Client: The target is a bacterial carboxymuconolactone decarboxylase family protein.

Target sequence: MNGNLSEIQAELIAIGAAVAAGCEPCLRTHVRQARAIGLTDAELRMAVAVARKVKETPARLILEAAERLLAQGTESPAPPSESGCCG

Starting minibinder: MSAKEEFKEMKKAAMESFKEDAKEIKEELKGSGYKVWKEVAKFLLKIGVTLYGGQYLSQLGKNSEDKEELLEMYKEMIEEMEEEAEKILNS

Predicted structure:
Amino acid sequence: MNGNLSEIQAELIAIGAAVAAGCEPCLRTHVRQARAIGLTDAELRMAVAVARKVKETPARLILEAAERLLAQGTESPAPPSESGCCG
Amino acid sequence: MSAKEEFKEMKKAAMESFKEDAKEIKEELKGSGYKVWKEVAKFLLKIGVTLYGGQYLSQLGKNSEDKEELLEMYKEMIEEMEEEAEKILNS
């Protein structure tokens, strides 16, 4: 019924975009439509996996930035003296 | 740190991470309908960079006199990601 390449691309992109945007109703609709045009669960899982990496990257970046800022944002305690070493 | 320097720092970290995503996606795409998935991956990576960079641009631009320059740097970032994703996914 609907098996042309551009429609397949459109549904895979729509699923990925729904995941990246966090829109569950969008995701539900497009999974249903993708199955109707013959996309397999393996293909749908691949679209989700791609979108997950893209969605998770901003979260990782902001957490890394937070760690950096917090390491800079407090004045360091005075460096310990060189004591504490047996050498 | 100026708004421009903050944007450059963000861009450096973000581009490195999104390029790594592109490499991992390429590995997961092996054996699939390669051409279709390449276009899907490129589009999603572009969306990711666009949203993350745009969020930064919005925040930095609220209190910056360098809005025009920040916008240009943002456009360059998006273009660079498109080019890098295409290069990585086509290799």
């Amino acid at each position: 019924m609907n098996g042309n390449l551009s429609e397949i691309q459109a549904e895979l992109i729509a699923i990925g975009a729904a995941v990246a945007a966090g829109c569950e109703p969008c995701l539900r609709t497009h999974v249903r439509q993708a199955r109707a045009i013959g996309l397999t669960d393996a293909e749908l899982r691949m679209a989700v996996a791609v979108a997950r990496k893209v969605k998770e990257t901003p979260a990782r970046l902001i957490l890394e930035a937070a760690e950096r800022l917090l390491a800079q944002g407090t004045e360091s305690p005075a460096p310990p003296s060189e004591s504490g070493c047996c050498g | 740190m100026s708004a421009k320097e903050e944007f450059k720092e963000m861009k450096k970290a973000a581009m490195e991470s999104f390029k790594e995503d592109a490499k991992e996606i390429k590995e997961e795409l092996k054996g699939s309908g390669y051409k279709v998935w390449k276009e899907v991956a490129k589009f999603l990576l572009k969306i990711g960079v666009t949203l993350y960079g745009g969020q930064y641009l919005s925040q930095l631009g609220k209190n910056s006199e360098d809005k025009e320059e920040l916008l240009e740097m943002y456009k360059e970032m998006i273009e660079e990601m498109e080019e890098e994703a295409e290069k990585i996914l086509n290799s």

Consultant: The structures and binding effects here, however plausible, are predictions rather than measurements.

Client: What does the binder replacement Y52N do?

Consultant: It is expected to give a weaker binder. Y52 rests against target P58 and L61, and with asparagine no reliable complex emerges. A small polar group probably cannot cover that nonpolar patch.

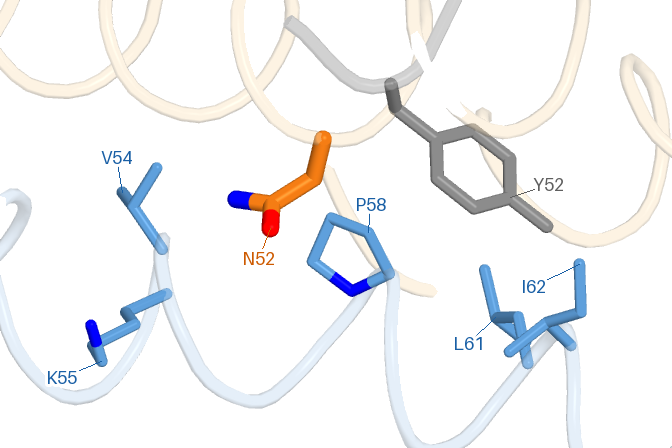
Y52N near target P58 and L61, with the old side chain gray, the new one orange and target residues blue. Each close-up shows one of several predicted models, with close polar atoms joined by dashes; the text follows the consensus of the predictions, so the two can differ.

Client: And S32A with V40K?

Consultant: The calculation disfavors the pair and leaves the binder's placement uncertain. S32 only grazes target M46, while V40 meets target L12 and I13. Putting a charge against those hydrophobic residues may be costly, though this step cannot separate the replacements.

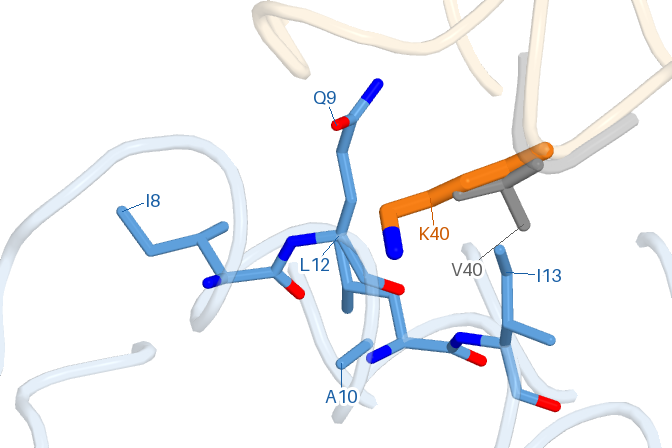
V40K, laid onto the earlier design's pose, near target L12 and I13.

Client: What about V40H alone?

Consultant: It is computed to be unfavorable, again without a dependable pose. Like lysine, histidine is larger and more polar than valine, suggesting that target L12 and I13 prefer a compact, nonpolar neighbor.

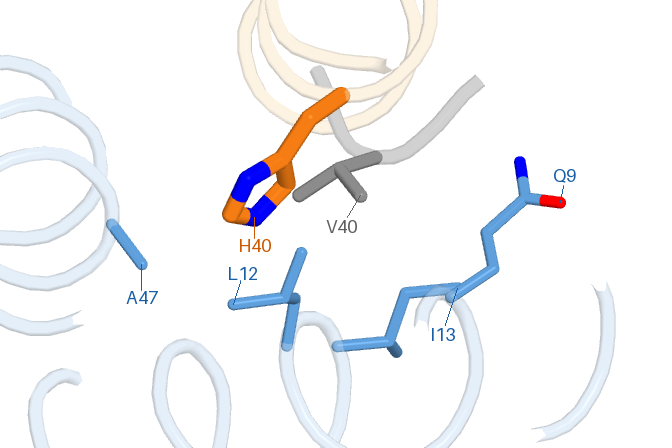
V40H near target L12 and I13.

Client: How does S17A fare?

Consultant: This is expected to be a stronger binder, and it becomes the parent sequence. Both side chains touch target L61, but alanine plausibly suits leucine better and supports the binder's first helix. The gain comes despite binder D21 losing its salt bridge to target R60.

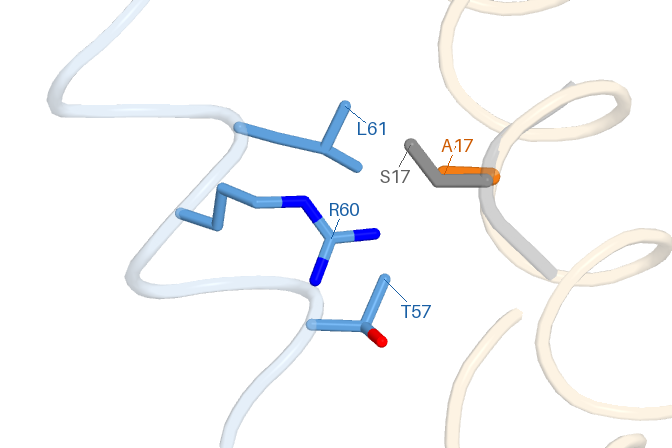
S17A near target T57, R60 and L61.

Client: Suppose we combine D21S and E28D.

Consultant: That is strongly disfavored by the calculation, with no trustworthy pose. In the parent sequence, D21 hydrogen-bonds to target T57 and touches target K53, which also forms a salt bridge with binder E28. Shortening both side chains may put those partners out of reach.

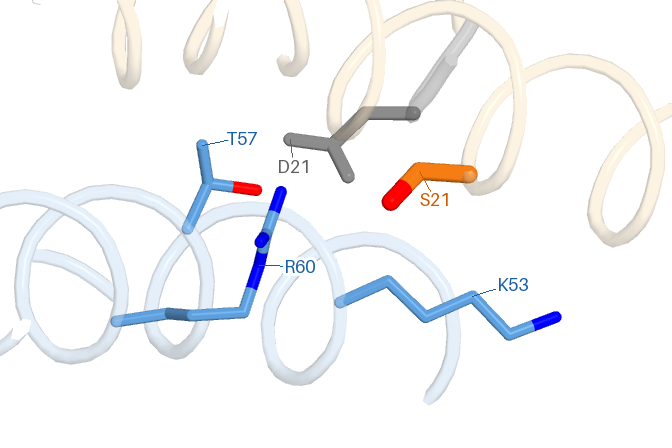
D21S near target K53, T57 and R60.

Client: And D21G with E39K?

Consultant: A much weaker binder is expected, and its position is unresolved. Glycine cannot make the side-chain hydrogen bond to target T57 and may loosen the helix. E39 only brushes target Q9, so I suspect D21G more, but neither replacement is tested alone.

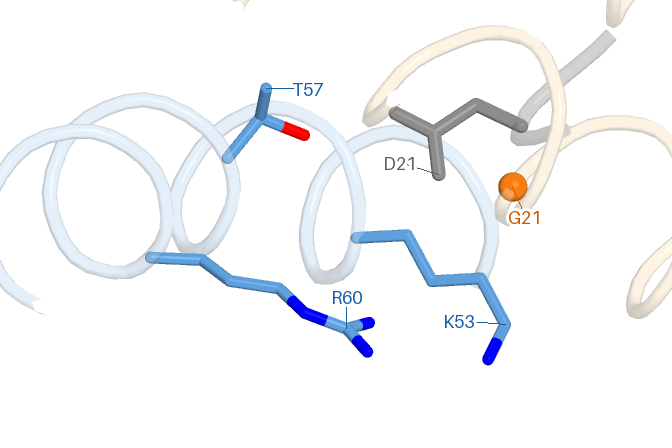
D21G near target K53, T57 and R60.

Client: What happens with E24G and E28P?

Consultant: Together they are computed to be unfavorable. Both glutamates form salt bridges with target K53; afterward, G24 hardly reaches it and P28 contacts target M46 instead. Lost charge pairing could explain this, as could two residues that tend to disrupt helices.

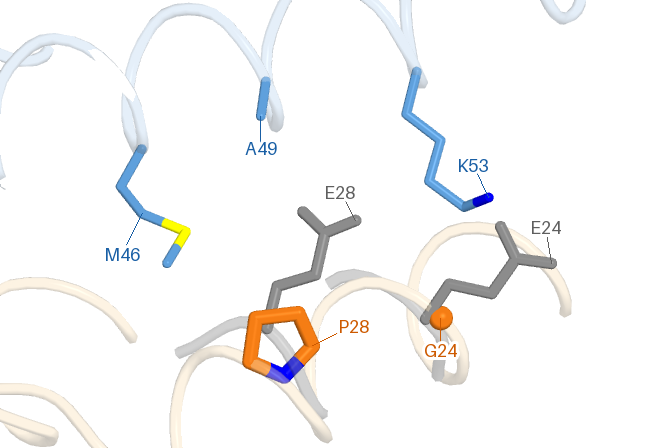
E24G and E28P near target M46, A49 and K53.

Client: How about I25F with Y52L?

Consultant: The calculation heavily disfavors them and finds no convincing arrangement. I25 fits against target V50 and K53, where phenylalanine may be too bulky. Leucine may cover target P58 and L61 less well than the Y52 ring. Either could be responsible.

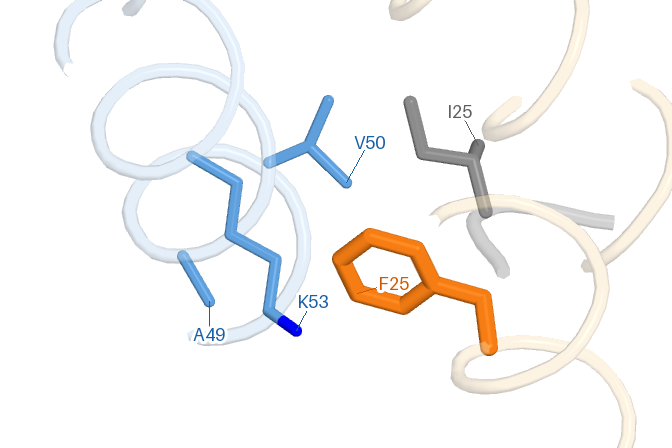
I25F near target A49, V50 and K53.

Client: What does F43E in the binder do?

Consultant: It is expected to make a much stronger binder and joins the parent sequence. Glutamate touches target I13, as phenylalanine does, so that contact alone does not explain it. Elsewhere, binder F18, L44 and I47 gain contacts with target V54, I13 and A17, respectively. Removing the ring may let the helices settle more closely.

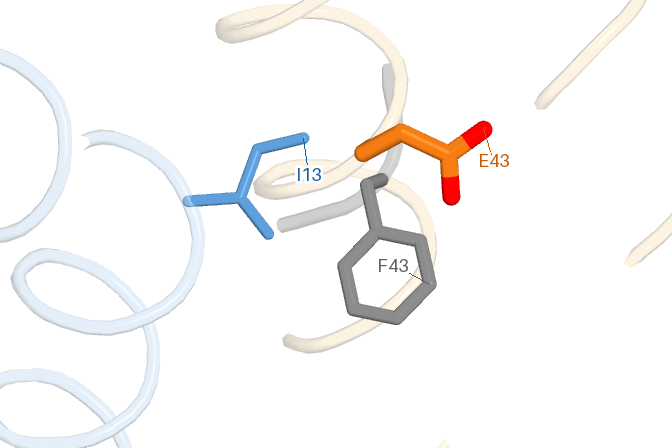
Binder F43E beside target I13.

Client: And W37H?

Consultant: This step is computed to be unfavorable. Tryptophan spans target L12, E43, M46 and A47, whereas the smaller histidine reaches only target E43 and M46. Binder D21, I47 and L51 also lose contacts, suggesting that the large ring helps seat the binder.

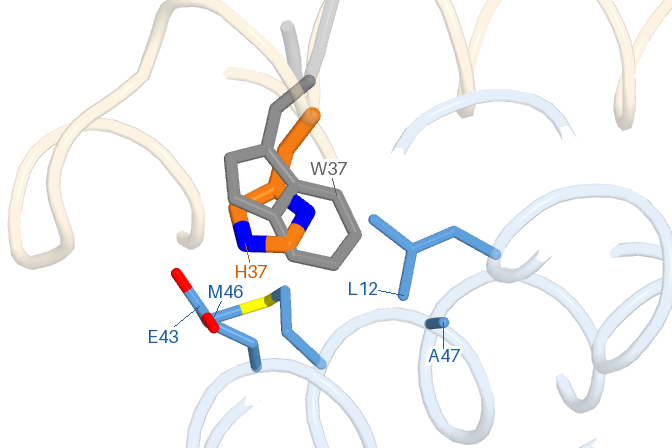
W37H near target L12, E43, M46 and A47.

Client: What about V36H?

Consultant: The calculation favors it, so it enters the parent sequence. In this binder loop, valine reaches only target L5, while histidine adds I8, Q9 and L12. Binder Y34 gains target A42 and M46, although binder W37 retains only M46. The broader loop contact probably outweighs that loss.

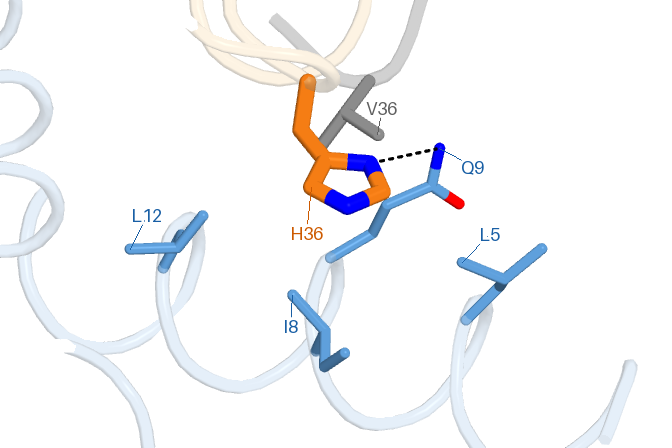
V36H near target L5, I8, Q9 and L12.

Client: Does L29M change anything?

Consultant: It is computed to be about neutral and is not kept. Either hydrophobic side chain lies against target M46. Binder V40 also picks up M46, while binder L51 loses target A20, perhaps an even trade.

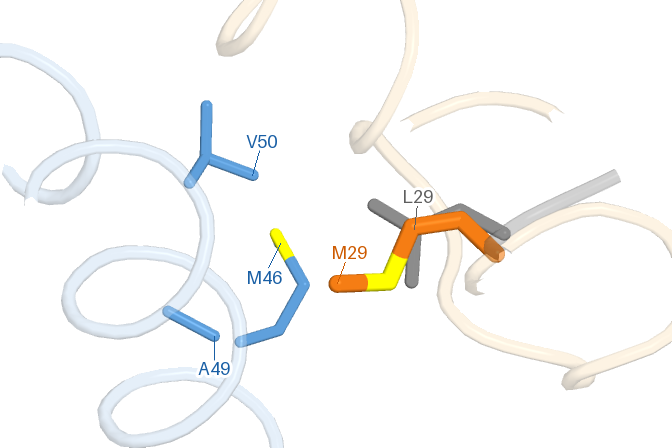
L29M near target M46, A49 and V50.

Client: And S32A by itself?

Consultant: Predicted binding is essentially unchanged, so the parent sequence stays. Neither residue makes a lasting target contact from this loop. That points toward V40K as the problem in the earlier pair, although the parent sequence has since changed.

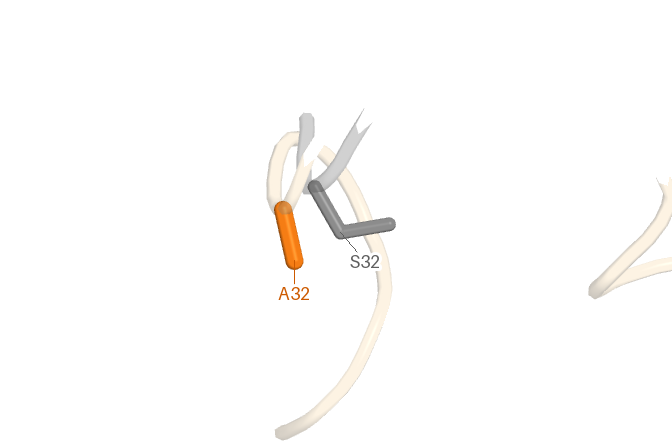
S32A, with no target residue close enough to be drawn.

Client: What follows from F18L with Y34F?

Consultant: This is expected to be a far weaker binder. F18 covers target V54, T57 and P58, but leucine makes no persistent contact. F34 keeps target E43 and M46 and loses A42. Binder W37, L44 and L45 lose contacts too, despite gains that include a salt bridge from binder E20 to target R60. Losing the F18 ring seems the likelier cause, though it is not isolated.

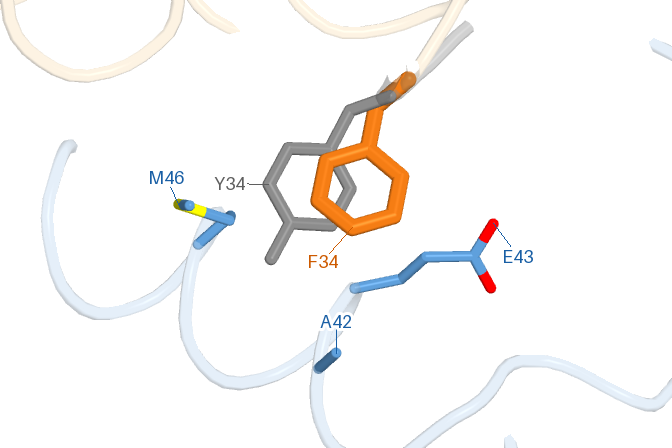
Y34F near target A42, E43 and M46.

Client: How does W37L compare?

Consultant: It is computed to be highly unfavorable. W37 now touches only target M46, while leucine touches M46 and A47. Binder H36 even gains a hydrogen bond to target E43, though binder L51 loses target A20. These contacts do not explain so large a drop; as with W37H, tryptophan's bulk may matter for positioning the helix.

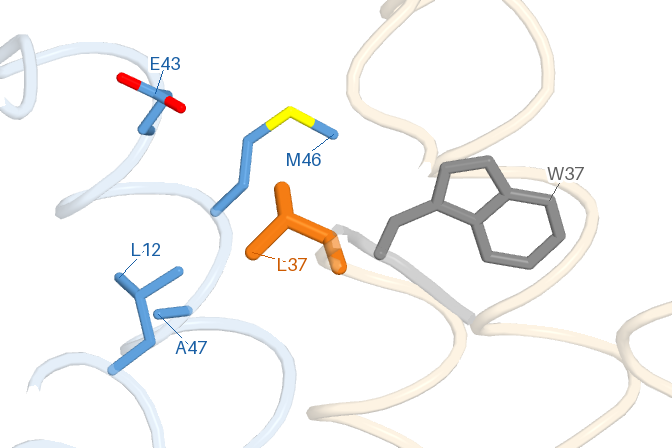
W37L near target L12, E43, M46 and A47.

Client: And L45Q?

Consultant: The calculation strongly disfavors it and no longer places the binder with confidence. L45 sits against target V54, and glutamine would probably bury a polar amide there without a hydrogen-bonding partner.

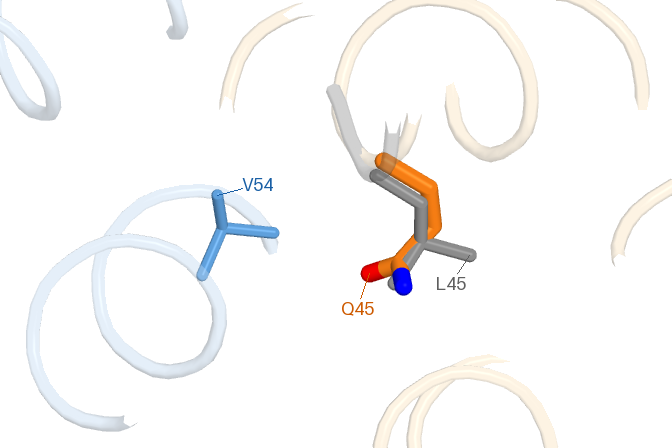
L45Q beside target V54.

Client: What about E39I with Y52F?

Consultant: The pair is expected to yield a stronger binder, and both are kept. I39 retains glutamate's contact with target Q9 and adds target L5. F52 covers target P58, L61 and I62 just as tyrosine does, and binder V40 gains target M46. Both replacements make the interface less polar, which plausibly helps, but neither can take sole credit.

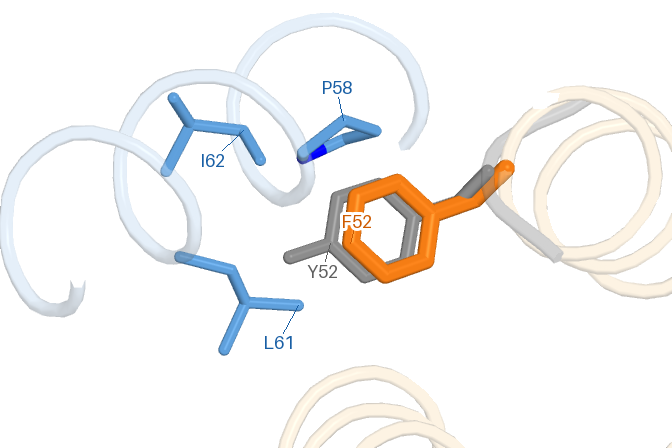
Y52F near target P58, L61 and I62.

Client: Which design comes out best overall?

Consultant: The one carrying S17A, V36H, E39I, F43E and Y52F. It has a confidently modelled interface and is expected to be a much stronger binder than the starting design.

Final sequence: MSAKEEFKEMKKAAMEAFKEDAKEIKEELKGSGYKHWKIVAKELLKIGVTLFGGQYLSQLGKNSEDKEELLEMYKEMIEEMEEEAEKILNS

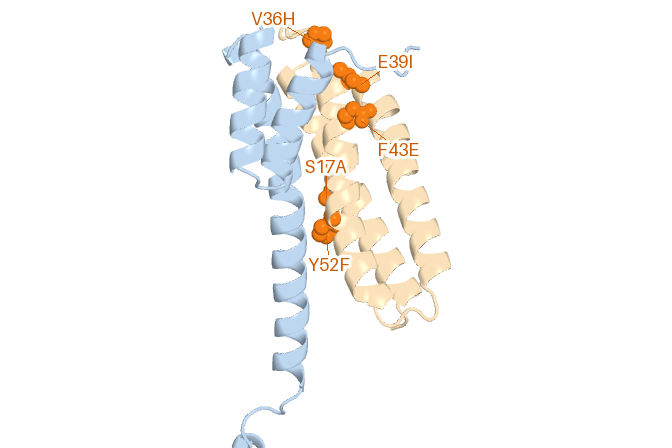
The final complex, with the target pale blue, the binder pale orange and side chains that differ from the start as orange spheres.

Client: So what does this target want from a binder?

Consultant: The predictions favor a largely hydrophobic face on two helices. That means a compact nonpolar residue at binder position 40 against target L12, leucine at 45 against target V54, and tryptophan at 37 beside target M46, where binder position 29 accepts leucine or methionine. Around target P58 and L61, they favor alanine at binder position 17 and aromatic rings at 52 and probably 18. Binder I25 and L44 cover target V50.

Near target L5, I8 and Q9, they favor histidine at binder position 36 and perhaps isoleucine at 39. Beside target I13, glutamate is preferred to phenylalanine at binder position 43. Binder D21 appears worth keeping for target T57, as do binder E24 and E28 for target K53, though that evidence comes from paired replacements.

The predictions argue against polar residues at binder positions 40, 45 and 52, against shrinking W37, and, less certainly, against glycine or proline in the first helix.